# Substitutions in a minibinder against a bacterial FMN-binding domain-containing protein

Target sequence: MALLDSRRGFFWVAVILLTATQSLYGQTLSIDEGIELAFPGSEFERKTVFLNDSQKEEARILAGENIPVDNNVVRPYMVSRDGEQIGVAYFDAHRVRTLQEVVMVAIDSQDRVIRVETMRFQEPPNYRAPGRWMDQFINRALDRDLSQKGDIATITGATLTARAVTAAVRRVMALHLVIDPF

Starting binder sequence: MSDEELFRRFIERLRELKRKGASERDWYEVFDEMLDEATAEIREKFADFLERLKKELGPEGAEAVDNAKVYFLL

Modelled complex:
């Protein structure tokens, strides 16, 4: 009786954790959850790539004006399905106004964006980028039009968030091209 | 491995890195190993502990903590 109750108690702790992760979709997503959104039914392996100064400078040039690239390390999450490499996910942490945001940028094997997803957002919720706004990045390659001066519309009432996410996408895609993980 | 044993092993690895004046790469590799071994259930505890420990690790260790902590929170 007591042993079965202890195992049922452990089961309920696991259920509570699953419920907590679901309630955090509007605040924090796990790495597993983010990658599943972009690459349903896939597997992933994290890699760690150290950048030298030449690689950082190349990434800054590709990312463009006023987009900092100070990364010493990049962690591509290499994604496969049925043994085939199908893409890669990156996680970019940055400040919006005064607090942190983390976005996932998922990229396919043709260097095009599959998905941009907010993983963590510490500013008030009304500054969070809507999913429909994030859809502007889908199927885009890194070029001059992948910018607010080009095709990316701002967010009324959340211009700092729009700027931060657009910069993050450009930074990630620049780093992706420089490290060329495939 | 229990959570307590994992924390103890991690602390010993960090102390060794500080003691030997480890390279930036060594710091990132230890944190990558901890990311691989930590379950989602204990990552938040690691992040809190790492923030408190950061002051004791020197500048390279502190930078590595800041870099890795984001992944512990996801």
């Amino acid at each position: 009786m007591a042993l079965l109750d202890s195992r049922r108690g452990f089961f309920w702790v696991a259920v509570i954790l699953l419920t907590a992760t679901q309630s955090l979709y509007g605040q924090t997503l796990s790495i597993d959850e983010g990658i599943e959104l972009a690459f349903p039914g896939s597997e992933f392996e994290r890699k760690t790539v150290f950048l030298n100064d030449s690689q950082k400078e190349e990434a800054r040039i590709l990312a463009g004006e006023n987009i900092p690239v100070d990364n010493n390390v990049v962690r591509p999450y290499m994604v496969s399905r049925d043994g085939e490499q199908i893409g890669v996910a990156y996680f970019d942490a940055h400040r919006v106004r005064t607090l942190q945001e983390v976005v996932m940028v998922a990229i396919d094997s043709q260097d095009r964006v599959i998905r941009v997803e907010t993983m963590r957002f510490q500013e008030p919720p009304n500054y969070r980028a809507p999913g429909r706004w994030m859809d502007q990045f889908i199927n885009r390659a890194l070029d001059r039009d992948l910018s607010q001066k080009g095709d990316i519309a701002t967010i009324t009432g959340a211009t700092l968030t729009a700027r931060a996410v657009t910069a993050a996408v450009r930074r990630v895609m620049a780093l992706h091209l420089v490290i060329d993980p495939f | 491995m229990s959570d307590e044993e994992l924390f103890r092993r991690f602390i010993e690895r960090l102390r060794e890195l500080k003691r030997k004046g480890a390279s930036e790469r060594d710091w990132y590799e230890v944190f990558d190993e901890m990311l691989d071994e930590a379950t989602a259930e204990i990552r938040e505890k690691f992040a809190d502990f790492l923030e408190r420990l950061k002051k004791e690790l020197g500048p390279e260790g502190a930078e590595a903590v800041d870099n890795a902590k984001v992944y512990f929170l996801l």

Every structure and change in binding described here is a computed prediction, unconfirmed by measurement.

## E24L, N67G, Y71R and L73Q

The mutant carrying E24L, N67G, Y71R and L73Q is predicted to fall far behind the starting design, which remains the working design. Binder Glu24 and Asn67 originally hydrogen-bond to target Asn72 and Arg75, respectively. Binder Tyr71 rests against target Arg75, Tyr77 and Phe91, while binder Leu73 only grazes the target. The mutant cannot be placed reliably, and no single substitution can be blamed.

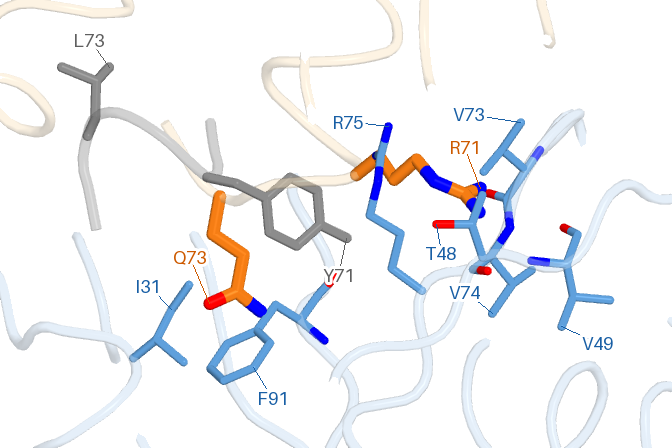
Y71R and L73Q overlaid on the earlier pose near target Ile31, Arg75 and Phe91, with old side chains gray, new ones orange and target residues blue. These views use one predicted model apiece and draw its polar contacts as dashes; the discussion ignores those that don't recur across predictions.

## D32A

D32A weakens predicted affinity. Asp32, in the binder's second helix, forms salt bridges with target Arg46 and Arg75 and a hydrogen bond with target Thr48. Alanine merely brushes Arg75, and the binder shifts. A new salt bridge from binder Glu44 to target Arg120 apparently cannot replace a carboxylate held between arginines.

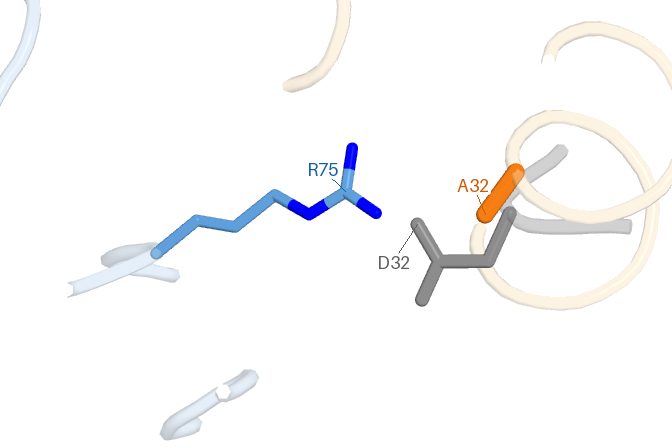
D32A near target Arg75, with the old binder overlaid on the new pose.

## R25M

With R25M, the modelled hold on the target is much looser. Binder Arg25 lies against target Phe50, and methionine leaves no dependable pose. Arginine's flat, charged tip can interact favorably with aromatic rings, which may be what methionine lacks.

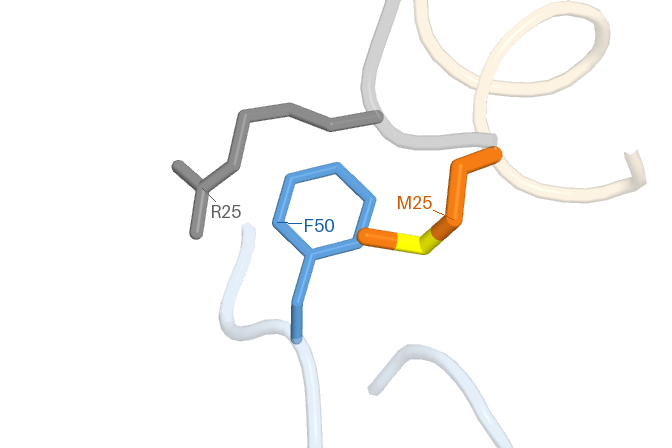
R25M beside target Phe50.

## R25Y

The expected effect of R25Y on affinity is strongly detrimental. Tyrosine could in principle stack on target Phe50, but the binder's placement again becomes uncertain. Both replacements suggest that arginine's charge or reach matters more than hydrophobic surface.

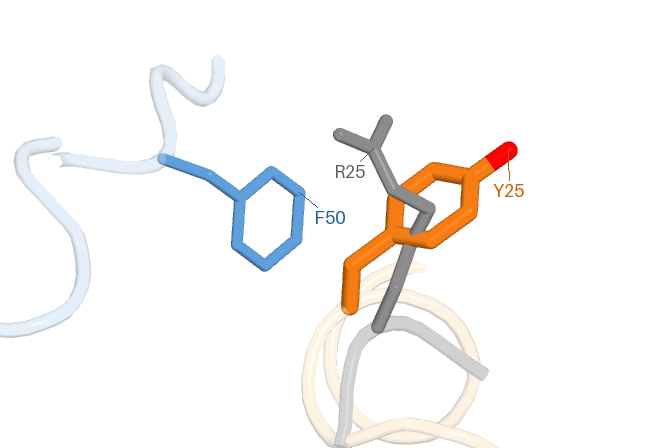
R25Y overlaid on the earlier pose beside target Phe50.

## Y28R, D32S, D36N and E41N

Together, Y28R, D32S, D36N and E41N are predicted to underperform the working design by a wide margin. Binder Tyr28 normally covers target Phe50 and Val73, binder Asp32 and Asp36 pair with target Arg46, and binder Glu41 has no lasting contact. No reliable pose emerges, plausibly because acids disappear and a positive charge arrives near the target's arginines.

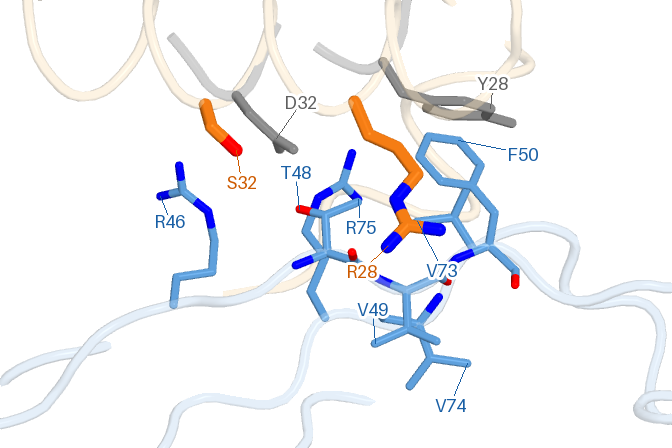
D32S and Y28R overlaid on the earlier pose near target Arg46, Thr48, Phe50 and Arg75.

## E63H and L74M

E63H with L74M improves predicted affinity, and this mutant becomes the working design. In the binder's fourth helix, His63 preserves glutamate's hydrogen bond to target Asn72. At the binder's end, Met74 keeps leucine's contacts with target Ile31, Phe91 and Val102 and also reaches Met119. Fuller hydrophobic packing may help, though neither substitution is tested alone.

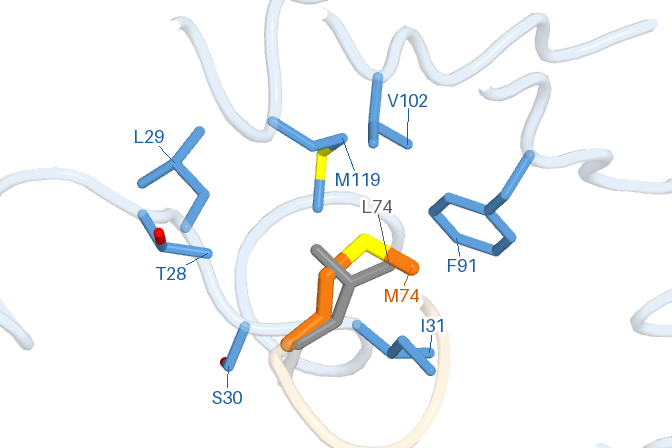
L74M among target Ile31, Phe91, Val102 and Met119.

## E44R, R52E, A68S and L73I

With E44R, R52E, A68S and L73I, the computed hold is about as firm as before, so none is kept. Binder positions 44 and 52 make no persistent target contact, and Ile73 leans on target Arg120 as leucine does. Binder Ser68 adds a hydrogen bond to target Arg75, without a net gain.

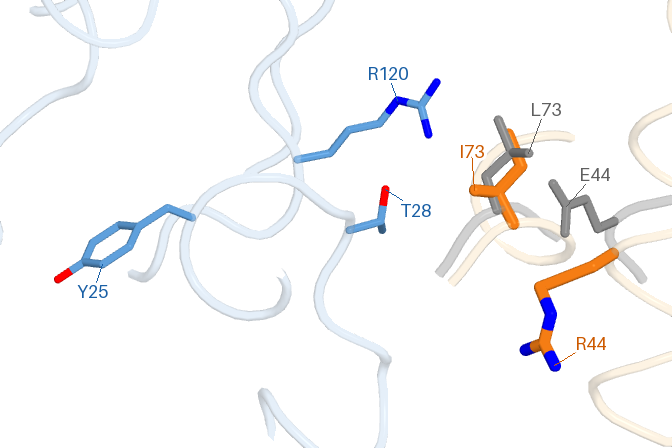
L73I and E44R, shown with target Tyr25, Thr28 and Arg120.

## Y71H

The predicted effect of Y71H is severely detrimental. Binder His71 still touches target Arg75 and Tyr77, and even hydrogen-bonds to the latter, but loses tyrosine's contact with target Phe91. The smaller, more polar ring probably fills this site poorly.

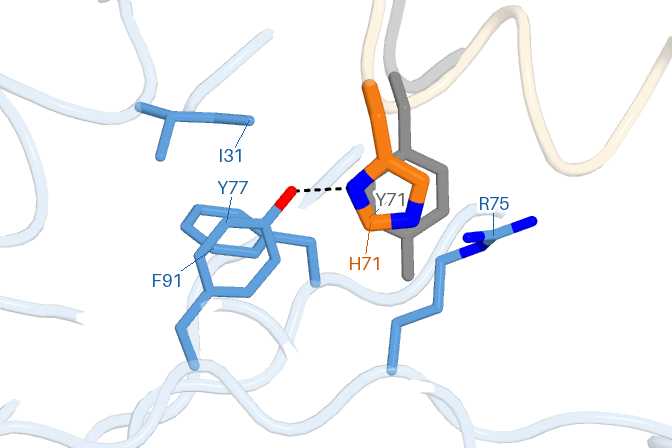
Y71H near target Ile31, Arg75, Tyr77 and Phe91.

## Y28F, D32G, V70I and M74E

The set Y28F, D32G, V70I and M74E is computed to trail the working design badly, with no trustworthy pose. Phe28 and Ile70 are conservative changes to binder residues facing target Phe50 and Val102, respectively. Likelier culprits are Gly32, which removes the carboxylate paired with target Arg75, and Glu74, which brings charge to the hydrophobic patch around target Phe91.

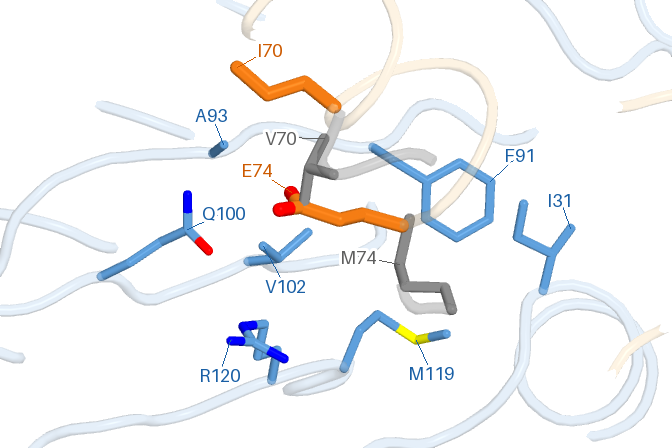
M74E and V70I overlaid on the earlier pose near target Ile31, Phe91, Ala93 and Val102.

## Y71F

Y71F lowers predicted affinity. Binder Phe71 meets target Arg75, Tyr77 and Phe91 just as tyrosine does. The missing hydroxyl seems to matter, but the contacts do not show why.

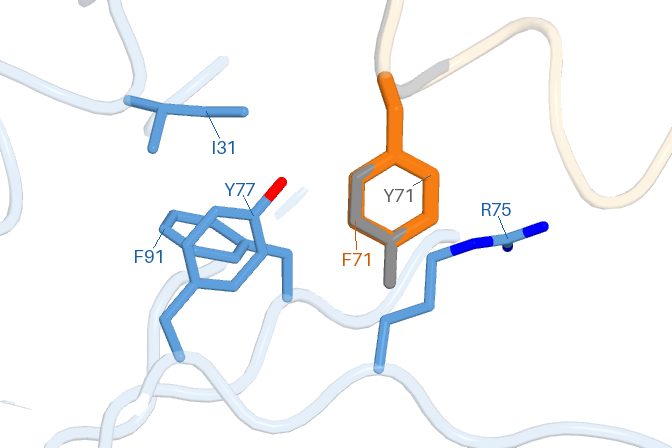
Y71F near target Ile31, Arg75, Tyr77 and Phe91.

## A68S

With A68S alone, the modelled hold is firmer, and the substitution joins the working design. Alanine scarcely reaches target Arg75, whereas serine hydrogen-bonds to it, and the backbone of binder Asn67 gains a bond to the same arginine. A small hydroxyl appears well suited to this polar neighbor. Its companion substitutions in the earlier mutant may have masked the benefit.

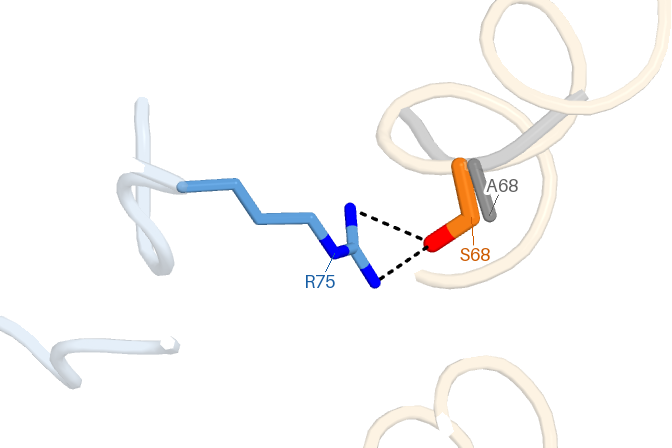
A68S beside target Arg75.

## E12G

Essentially no effect on affinity is expected from E12G, and it is not retained. Position 12 lies in the binder's first helix, where neither residue steadily touches the target.

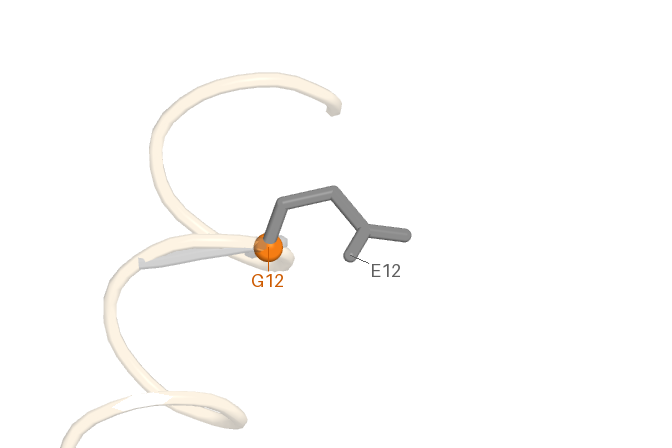
E12G, with no target residue close enough to draw.

## R25M, H63N, S68Y and M74V

The combination R25M, H63N, S68Y and M74V is predicted to perform far below the working design. The original binder residues engage target Phe50, Asn72, Arg75 and the Phe91 patch, respectively, and the mutant has no credible placement. R25M has that effect alone, so little can be learned about the others.

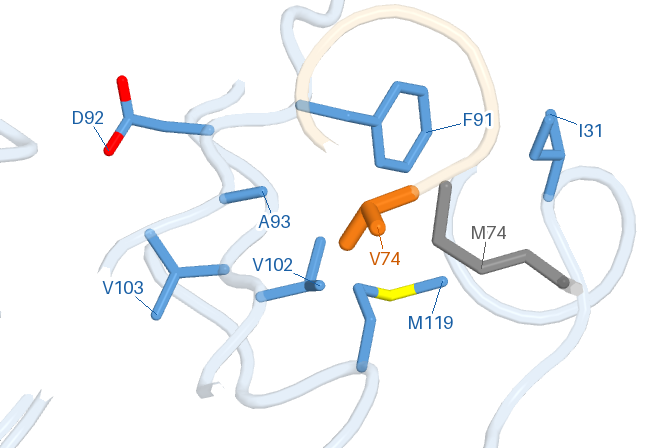
M74V overlaid on the earlier pose near target Ile31, Phe91, Val102 and Met119.

## Y28Q and L73M

Y28Q with L73M greatly weakens predicted affinity. Binder Gln28 still touches target Phe50 and Val73 and adds a hydrogen bond to Arg75. Binder Met73 packs against target Gln100 instead of Arg120, which it now meets through a backbone hydrogen bond. The pose moves, and binder Glu24 loses target Asn72. Tyrosine's broad ring may be needed to seat the helix, although either substitution could be responsible.

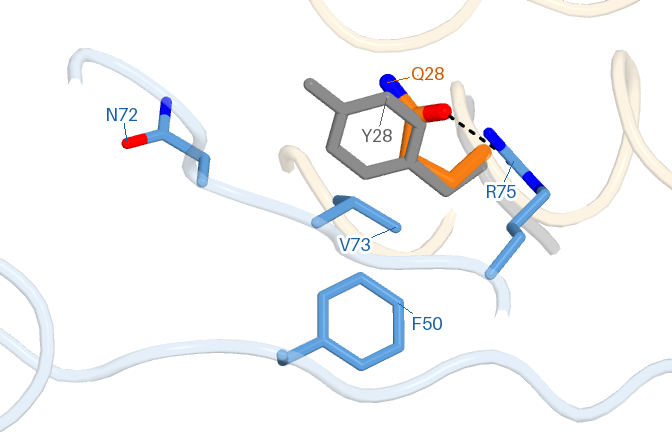
Y28Q near target Phe50, Asn72, Val73 and Arg75.

## L35E

With L35E, the predicted hold is far looser. Binder Glu35 keeps leucine's packing against target Arg46 and adds a salt bridge to it, plus a hydrogen bond to target Tyr77. The contacts alone do not explain the loss. Shielding a charge from water, close to binder Asp32 and Asp36, may cost more than the new bonds return.

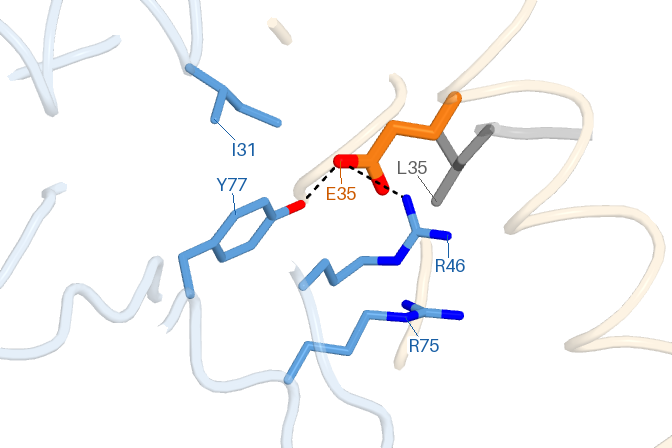
L35E near target Ile31, Arg46, Arg75 and Tyr77.

## Y28K and S68G

The computed effect of Y28K with S68G is highly detrimental, and the pose is unresolved. The binder gives up the ring covering target Phe50 and Val73 and the hydroxyl bonded to target Arg75. Lysine may also repel that arginine, while glycine tends to destabilize helices.

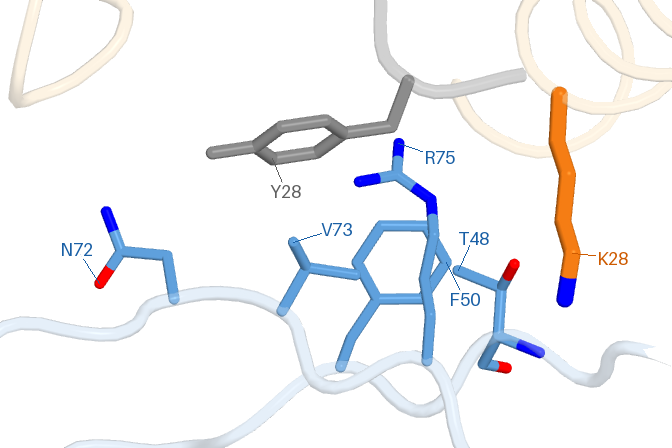
Y28K overlaid on the earlier pose near target Phe50, Val73 and Arg75.

## E24K and D32H

E24K with D32H is predicted to leave the mutant far behind the working design, without a well-defined complex. Binder Glu24 ordinarily bonds to target Asn72, and binder Asp32 to target Arg46, Thr48 and Arg75. The result fits a need for the acid at position 32, though the charge reversal at 24 may contribute.

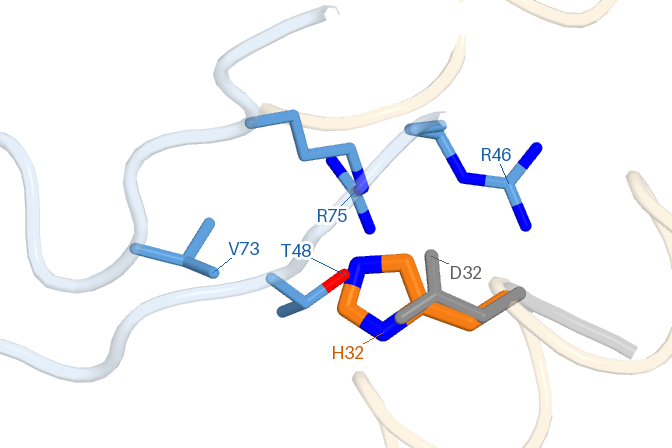
D32H overlaid on the earlier pose near target Arg46, Thr48 and Arg75.

## N67E, K69H, V70H and M74L

N67E, K69H, V70H and M74L together raise predicted affinity and are all kept. Binder Glu67 retains the backbone bond to target Arg75, now lies along target Asn71, Asn72 and Val73, and hydrogen-bonds to the Asn72 backbone. Binder His70 keeps valine's contacts with target Ala93 and Val102, adding packing against Phe91 and a hydrogen bond to its backbone.

Binder position 69 still has no stable contact, and the restored Leu74 reaches target Met119, so that contact does not require methionine. The longer side chains at 67 and 70 plausibly drive the gain, but neither is isolated.

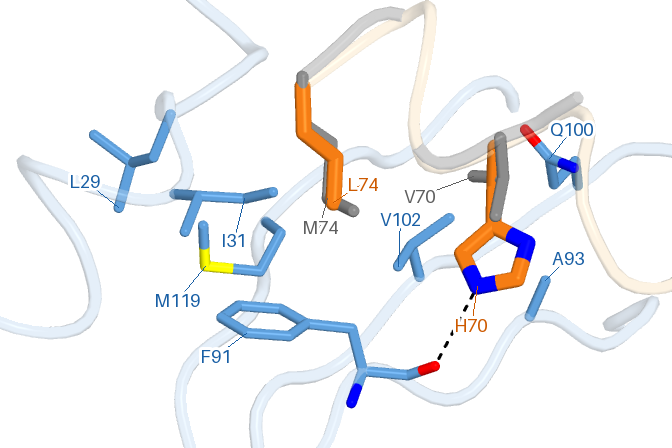
M74L and V70H near target Ile31, Phe91, Ala93, Val102 and Met119.

## The final design

This last mutant is the best overall and is predicted to bind far better than the start, with a confidently modelled interface. It carries E63H, N67E, A68S, K69H and V70H.

Final binder sequence: MSDEELFRRFIERLRELKRKGASERDWYEVFDEMLDEATAEIREKFADFLERLKKELGPEGAHAVDESHHYFLL

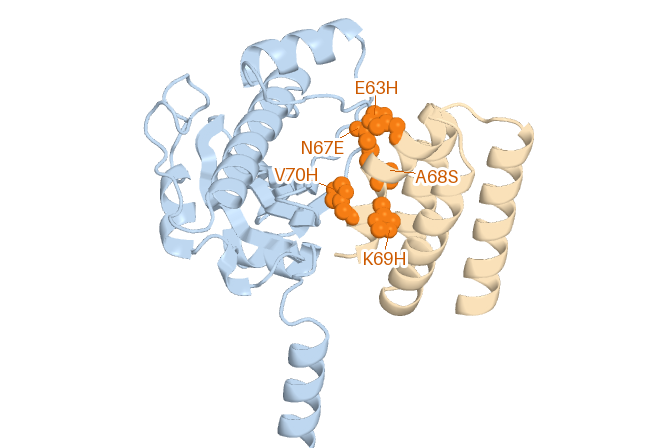
The final complex, with the target pale blue, the binder pale orange and side chains that differ from the start as orange spheres.

## What this target wants from a binder

On the binder's second helix, the predictions favor Asp32 between target Arg46 and Arg75, flanked by Asp36 and nonpolar Leu35. Arg25 and Tyr28 cover target Phe50, and Glu24 bonds to target Asn72.

On the fourth helix, they favor a full tyrosine at 71 and a small hydroxyl at 68 to engage target Arg75. Binder His63, Glu67 and His70 combine packing with hydrogen bonds to the target's backbone, though each is supported only as part of a group. Binder position 74 suits leucine or methionine against target Ile31, Phe91, Val102 and Met119.

The predictions disfavor removing the acid at binder position 32, replacing Arg25 with methionine or tyrosine, or making position 35 acidic. Every mutant lacking Tyr28 or Tyr71 also fares worse. Extra hydrogen bonds are not enough when they come at the expense of a well-fitting aromatic or nonpolar side chain.